Target: C-type lysozyme inhibitor domain-containing protein from Sphingomicrobium

Target sequence: MKRNAFFLLPLLALATPAYATQGIACSATDDSGVVISLGSGTIPAPTWWANERVGEDWLRLDVGMRWIDDEVIRVMFVADDGVSRAGLLTAKSTGDWSYEGKLERDGIVIPMRCEPN

Starting minibinder: SIKEEIEEALEQLNEVIKELKEAIKEVPEELKEILEERLEFAIDLLENFKEEFKEISKGDDEEAYKELKSLKAEVEEQLDFVTKLVEKVKELQ

The predicted pose of the binder on its target:
């Protein structure tokens, strides 16, 4: 008898832990390949964090001042020492569930598009 | 009350922003434009917080209270950051 008699496997509802988070995925619109993920928890309060894609990893970017709403994204990144500006991400809503803007970093300007996750 | 706590935090943020503005006057000229950009960010941020506080305060239900708690945490986080920024700007003078 073949072991092909299949059970109805219960659909495991993969109840991942309920993430009380929101996210924004930003990527360069040029060929620089820059990808930044912005995340926020809602409990106890919105605290924004950021990660940049480097190869297969996500590396933390430290967030300083920021303002994010349905019209604008404004995020200042800071260096590990807390002294130096590491970048400035600014984008405005395009009215199509997305934002367009730029990342100013290391003396260069990288065009960016961001979308809510 | 939580509204009084937010008002106090906003006033403290306003005072630290004034301190930042004065501290920038004493930095080397080549740093002023970059730091003035940060000052403008902080000024706009304070105005955004005040506008959000006003809008949330129109309600008095449980949802408004949750939003006030969230706003308080955001204001305090940013107050801490701008305070540290002032300290660093003073090191550049």

All structures and binding effects described here are computed predictions, not laboratory measurements.

Is there a binding penalty from F41→Y/E52→T/S70→D? Binder F41 lies against target M65, R66, R74, M76 and L88. Binder E52 meets target W67, and binder S70 grazes target A45 and P46.

Result: Yes, a large predicted penalty, and the starting design stays. The mutant finds no reliable pose. Burying a tyrosine hydroxyl may be costly, but any of the three mutations could be responsible.

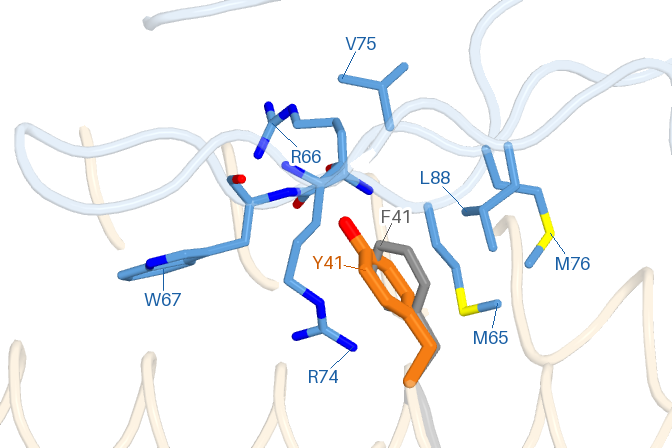
F41→Y overlaid on the earlier pose, with the old side chain gray, the new one orange and target residues, including M65 and M76, blue. These views use one predicted model apiece and draw its polar contacts as dashes; some don't hold up in repeat predictions, and the text doesn't count them.

Does F49→H make the binder bind better? Binder F49 rests against target W67.

Result: No, predicted binding is worse, so F49 stays. H49 still meets W67 and binder A42 gains contact with target M65, but binder Q78 loses its hydrogen bond to the target's G64 backbone. The smaller, more polar ring is probably a poorer partner for tryptophan.

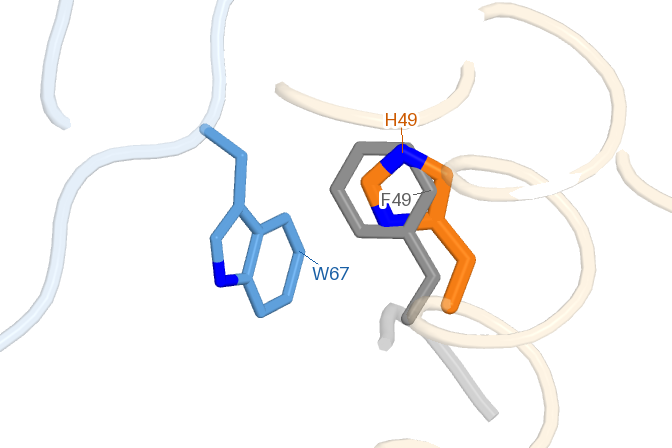
F49→H beside target W67.

If we swap in D44→V/E52→I/E74→R, does the binder hold on differently? Binder D44 and E74 form salt bridges with target R74 and R66, respectively. E74 also touches target P46, and E52 touches target W67.

Result: Yes, its predicted hold is far weaker, with no dependable pose, and the mutations are dropped. Removing both acids and facing target R66 with another arginine probably spoils the charge match.

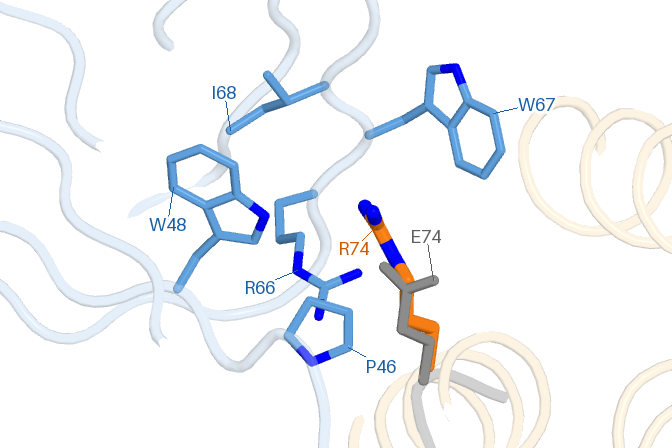
E74→R overlaid on the earlier pose, near target P46 and R66.

Up, down or flat: how does E52→Y/E74→K/F81→M affect binding? Binder E52 contacts target W67, E74 contacts target P46 and R66, and F81 covers target G64, M65 and V78.

Result: Sharply down in the prediction, and nothing is kept. The binder's placement becomes uncertain. Lysine may repel R66, and methionine may cover the target's strands less well than a flat ring.

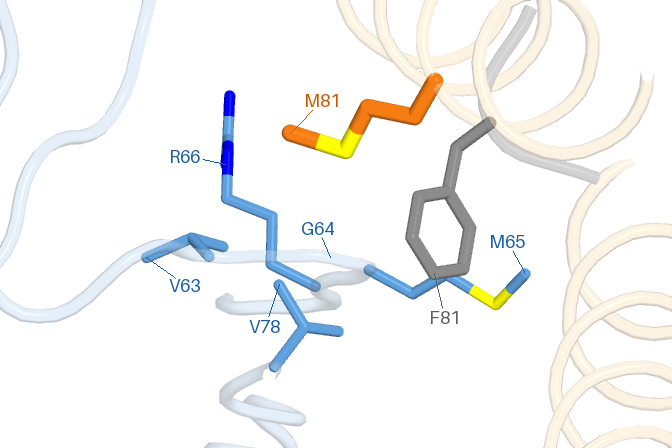
F81→M with target G64, M65 and V78.

What do you predict for complex formation with E40→W/E52→Y/A73→Y? Binder E40 has no steady partner, E52 lies on target W67, and A73 skims target A45.

Result: It is predicted to be about unchanged, so the starting design remains. Y52 keeps W67 and adds target R3, N4 and A5, while Y73 meets A45 and hydrogen-bonds to target T47. W40 finds no lasting contact. A wider footprint need not be a better one.

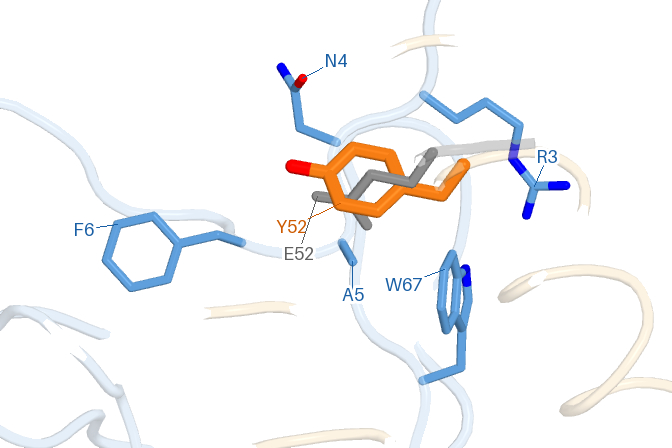
E52→Y with target R3, N4, A5 and W67.

True or false: would R38→L/F41→D/N48→A boost affinity? Binder R38 leans on target M76 and R85, F41 covers the patch around target M65 and M76, and N48 meets target W67.

Result: False; predicted affinity falls steeply, no convincing complex emerges, and the mutant is discarded. A plausible cause is the cost of stripping water from aspartate to bury it against methionines.

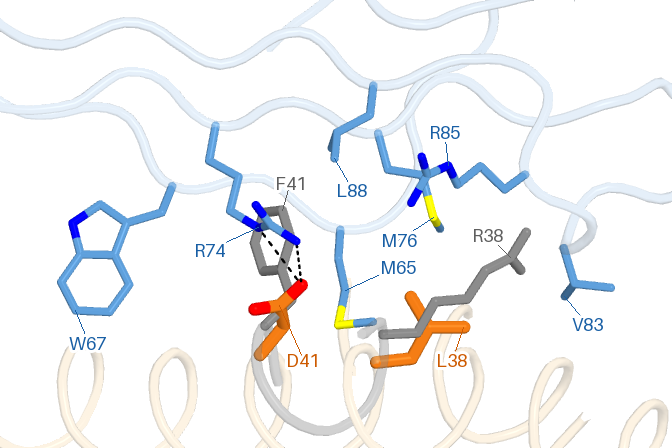
R38→L/F41→D near target M65, M76 and R85.

Does R38→Q/E74→D/V82→I carry a binding penalty? Binder R38 contacts target M76 and R85, E74 contacts target P46 and R66, and V82 just reaches target M65.

Result: No, it brings a predicted bonus and becomes the best design so far. Q38 lies against target M65 and M76 and hydrogen-bonds to the target's V83 backbone. D74 preserves the salt bridge, and I82 presses on M65. Removing a positive charge near R85 may help, though no mutation is tested alone.

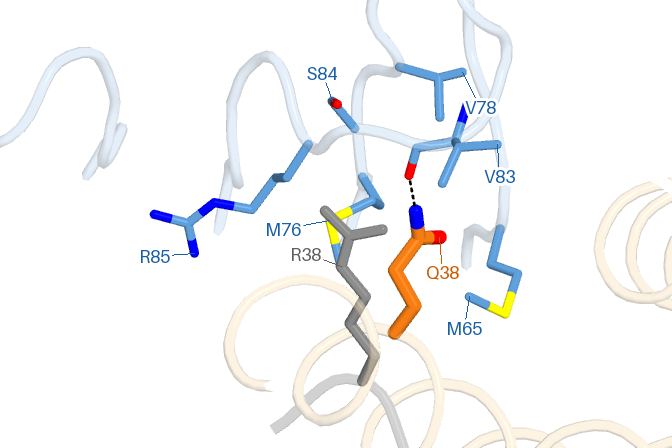
R38→Q with target M65, M76, V83 and R85.

Does S70→T make the binder bind better? Binder S70 only brushes target P46.

Result: No, predicted binding stays about the same, and serine is retained. T70 brushes target I43 and P44 instead, suggesting that an extra methyl group has little to grip at this edge.

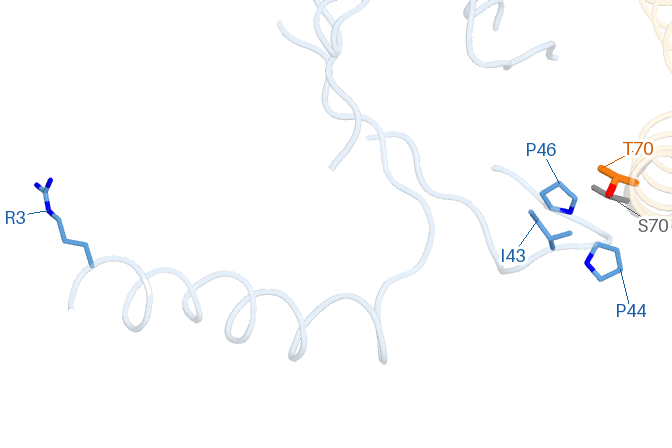
S70→T near target I43, P44 and P46.

With I82→R/L85→Y/L92→I swapped in, does the binder's hold change? Binder I82 sits against target M65, while L85 and L92 both meet target V83.

Result: Yes, the modelled hold is much weaker, with no settled pose, and the mutations are dropped. A charged arginine and a bulky tyrosine may fit these nonpolar contacts poorly.

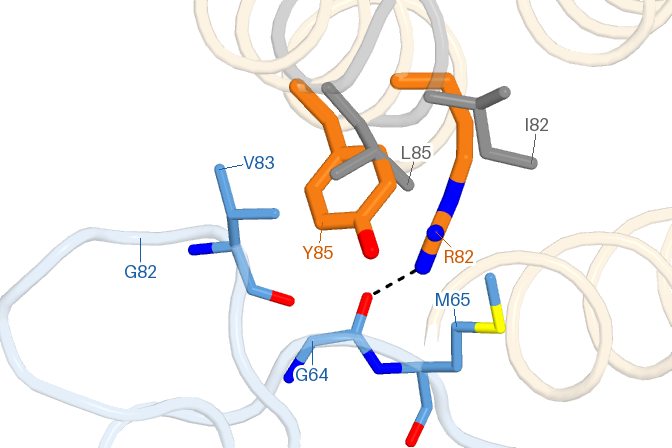
I82→R/L85→Y with target M65 and V83.

Up, down or flat: where does I34→L/F41→H/L71→S take binding? Binder I34 touches target S84, F41 covers the target's methionine patch, and L71 has no steady target contact.

Result: Far down in the prediction, without a trustworthy pose, so none is kept. Histidine may be too polar for the patch, and losing L71 could disturb the binder's own packing.

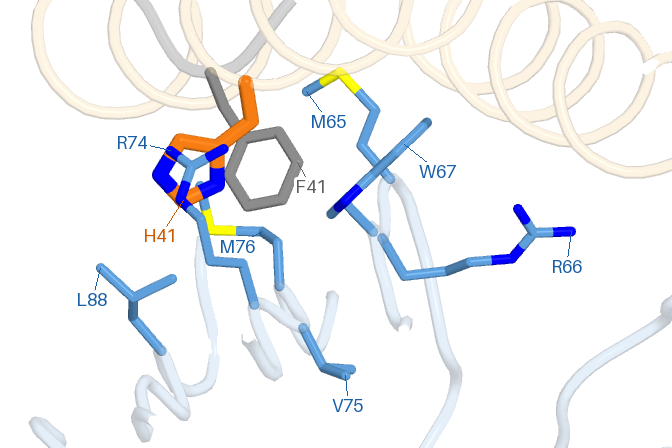
F41→H overlaid on the earlier pose, among target M65, R66, R74 and M76.

How do you expect E37→K/S70→N/Q78→E to affect complex formation? Binder E37 forms a salt bridge with target R85, S70 grazes target P46, and Q78 hydrogen-bonds to the target's R66 backbone.

Result: It is predicted to be strongly disfavored, with no clear docking position, and the mutant is set aside. K37 probably repels R85, while E78 lacks glutamine's side-chain hydrogen-bond donor.

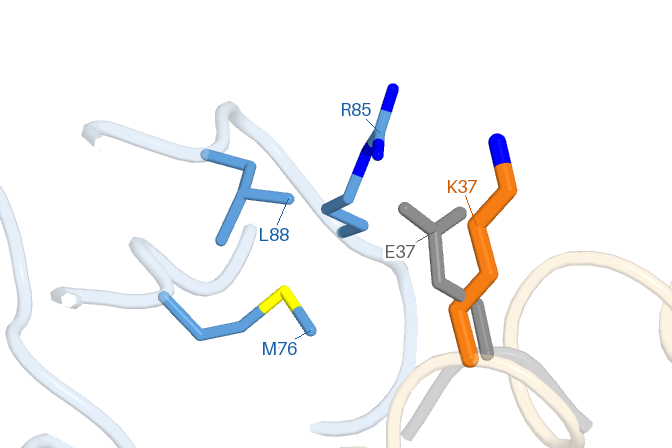
E37→K overlaid on the earlier pose, near target M76, R85 and L88.

True or false: would L45→V/S70→A/V75→I raise affinity? Binder L45 contacts target M65 and W67, S70 skims target P46, and V75 has no regular target partner.

Result: True, predicted affinity rises, making this the best design so far. The new residues keep the same partners. Elsewhere, binder E37 gains target M76, Q38 loses target M65, and F41 loses target L88. These contacts do not explain the gain.

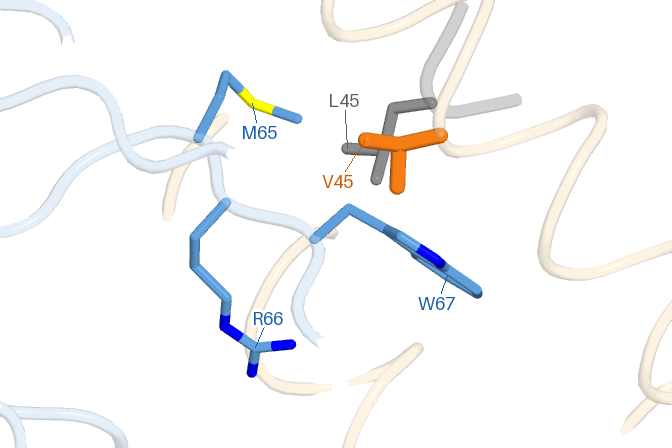
L45→V with target M65, R66 and W67.

Is there a binding penalty from I82→V, which restores the starting residue? Binder I82 presses on target M65.

Result: None; predicted binding improves, and the reversal is carried forward. V82 touches M65 only lightly, so the smaller side chain may relieve crowding. This suggests that isoleucine was not the source of the gain when it was introduced, although the surrounding sequence has changed since.

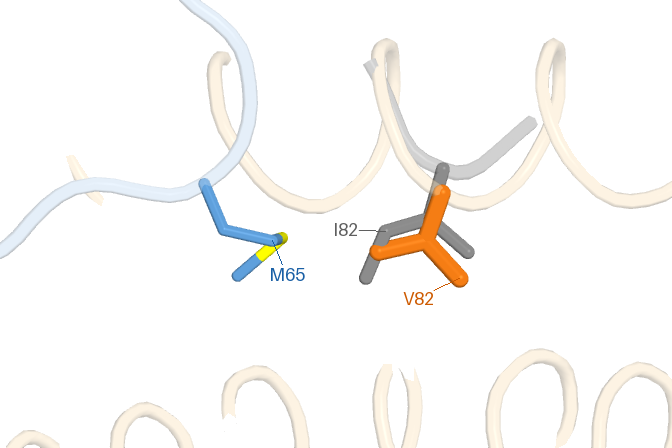
I82→V beside target M65.

Does Q38→W/F41→M/N48→L improve binding? Binder Q38 touches target M76 and hydrogen-bonds to the target's V83 backbone. F41 contacts target M65, R66, R74 and M76, and N48 meets target W67.

Result: Yes, predicted binding goes up, and all three join the best design so far. W38 keeps the hydrogen bond while spreading over target G64, M65, M76, F77 and V78. M41 and L48 retain their predecessors' partners. Tryptophan's broad ring and NH donor plausibly suit this site, and leucine may suit W67, but the credit cannot be divided.

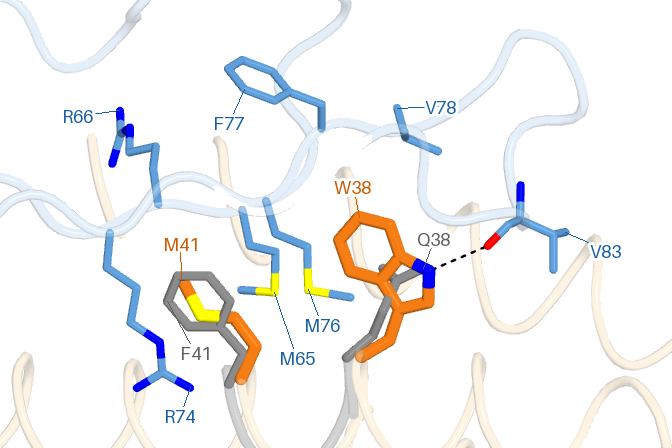
Q38→W/F41→M with target M65, M76, F77, V78 and V83.

If we swap in Q78→L/V82→T/L92→V, is the hold any different? Binder Q78 lies along target M65 and R66, hydrogen-bonding to the latter's backbone. V82 now rests on target M65, and L92 on target V83.

Result: Yes, the predicted hold is far poorer, with no reliable arrangement, and the mutant is rejected. Leucine cannot make that hydrogen bond, and the other mutations may weaken nonpolar packing.

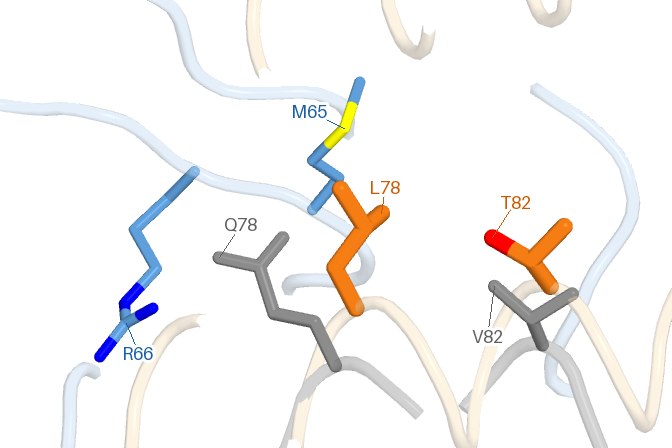
Q78→L/V82→T with target M65 and R66.

Up, down or flat: what does I34→S/D74→T/F81→L do to binding? Binder I34 meets target S84, D74 touches target P46 and pairs with target R66, and F81 covers target G64, M65 and V78.

Result: Down by a large predicted margin, so nothing carries forward. S34 gains a hydrogen bond to the target's R85 backbone, but T74 loses the salt bridge and L81 merely grazes G64. Binder Q78 also loses its bond to R66. These losses probably outweigh the new bond.

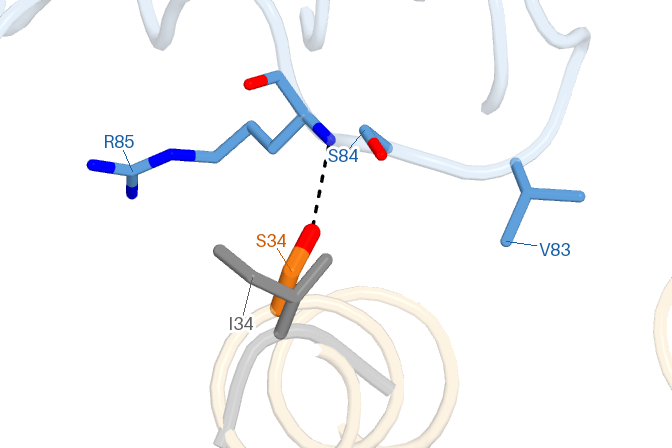
I34→S with target V83, S84 and R85.

What is your prediction for complex formation with A42→L? Binder A42 sits against target M65.

Result: It is predicted to be strongly disfavored, and alanine stays. This mutation alone leaves no credible pose. Both side chains are nonpolar, so the likely problem is too little room for leucine.

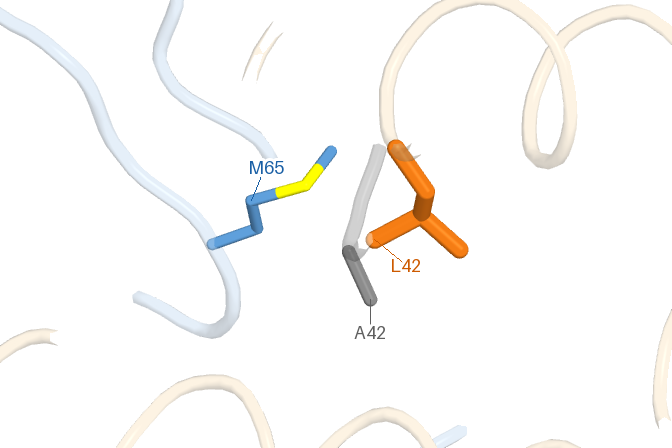
A42→L beside target M65.

True or false: would W38→Y/F49→Y/F81→H increase affinity? Binder W38 spans target G64, M65 and M76 through V78 and bonds to the target's V83 backbone. F49 meets target W67, and F81 covers target G64, M65 and V78.

Result: False; computed affinity drops greatly, and the mutations are discarded. Y38 keeps M76 but shifts to target A86, hydrogen-bonding to the backbones of target F77 and G87. Y49 keeps W67, H81 loses V78, and binder E37 loses its salt bridge to target R85. The new bonds apparently cannot offset the lost packing and charge pairing.

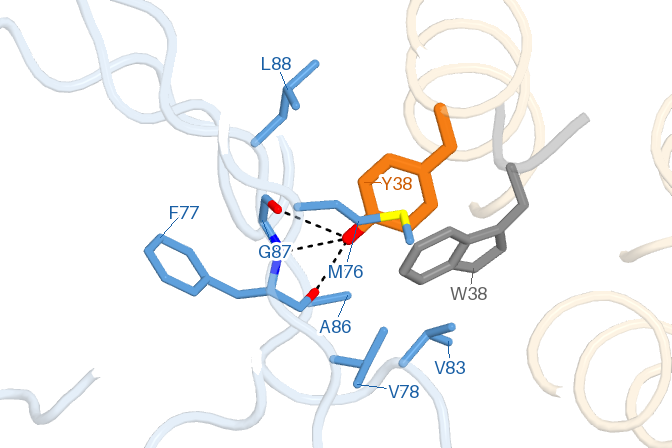
W38→Y with target M76, F77, A86 and G87.

Does I34→T/E37→D/L71→A bring a binding penalty? Binder I34 touches target S84, E37 pairs with target R85, and L71 makes no lasting target contact.

Result: Essentially none is predicted, and no bonus either, so the mutant is not adopted. T34 keeps S84 and hydrogen-bonds to the R85 backbone, D37 preserves the salt bridge, and A71 grazes target R3. Charge may matter more than length at position 37.

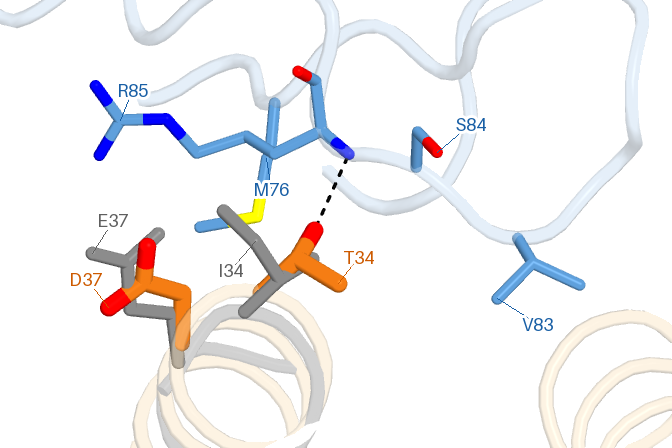
I34→T/E37→D with target M76, S84 and R85.

The best design overall carries R38→W/F41→M/L45→V/N48→L/S70→A/E74→D/V75→I. It is predicted to bind far better than the start, with a confidently modelled interface.

Final sequence: SIKEEIEEALEQLNEVIKELKEAIKEVPEELKEILEEWLEMAIDVLELFKEEFKEISKGDDEEAYKELKALKADIEEQLDFVTKLVEKVKELQ

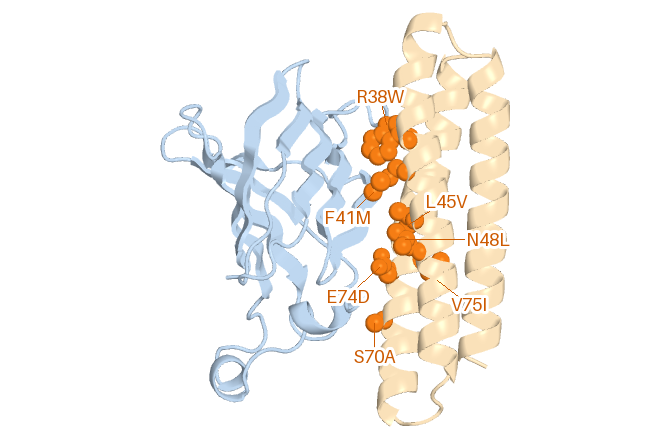
The final complex, with the target pale blue, the binder pale orange and side chains that differ from the start as orange spheres.

The predictions favor a binder whose second and third helices lay nonpolar side chains across the target's strands. Around target M65, M76 and V78, that means tryptophan at binder position 38, methionine or phenylalanine at 41, and phenylalanine at 81, with compact A42, V45 and V82 against M65. Binder L48 and F49 cover target W67, while binder L85 and L92 meet the target's loop residue V83.

They also favor acids at binder positions 37, 44 and 74, facing target R85, R74 and R66, respectively, and hydrogen bonds from binder W38 and Q78 to the target's backbone.

Single mutations argue against extra bulk at 42 or 82 and against histidine at 49. Less certainly, because the mutations come in groups, the predictions disfavor removing or reversing those acids, putting polar groups at 41, and replacing Q78 or F81. Extra edge contacts from tyrosines at 52 and 73 bring no evident predicted benefit.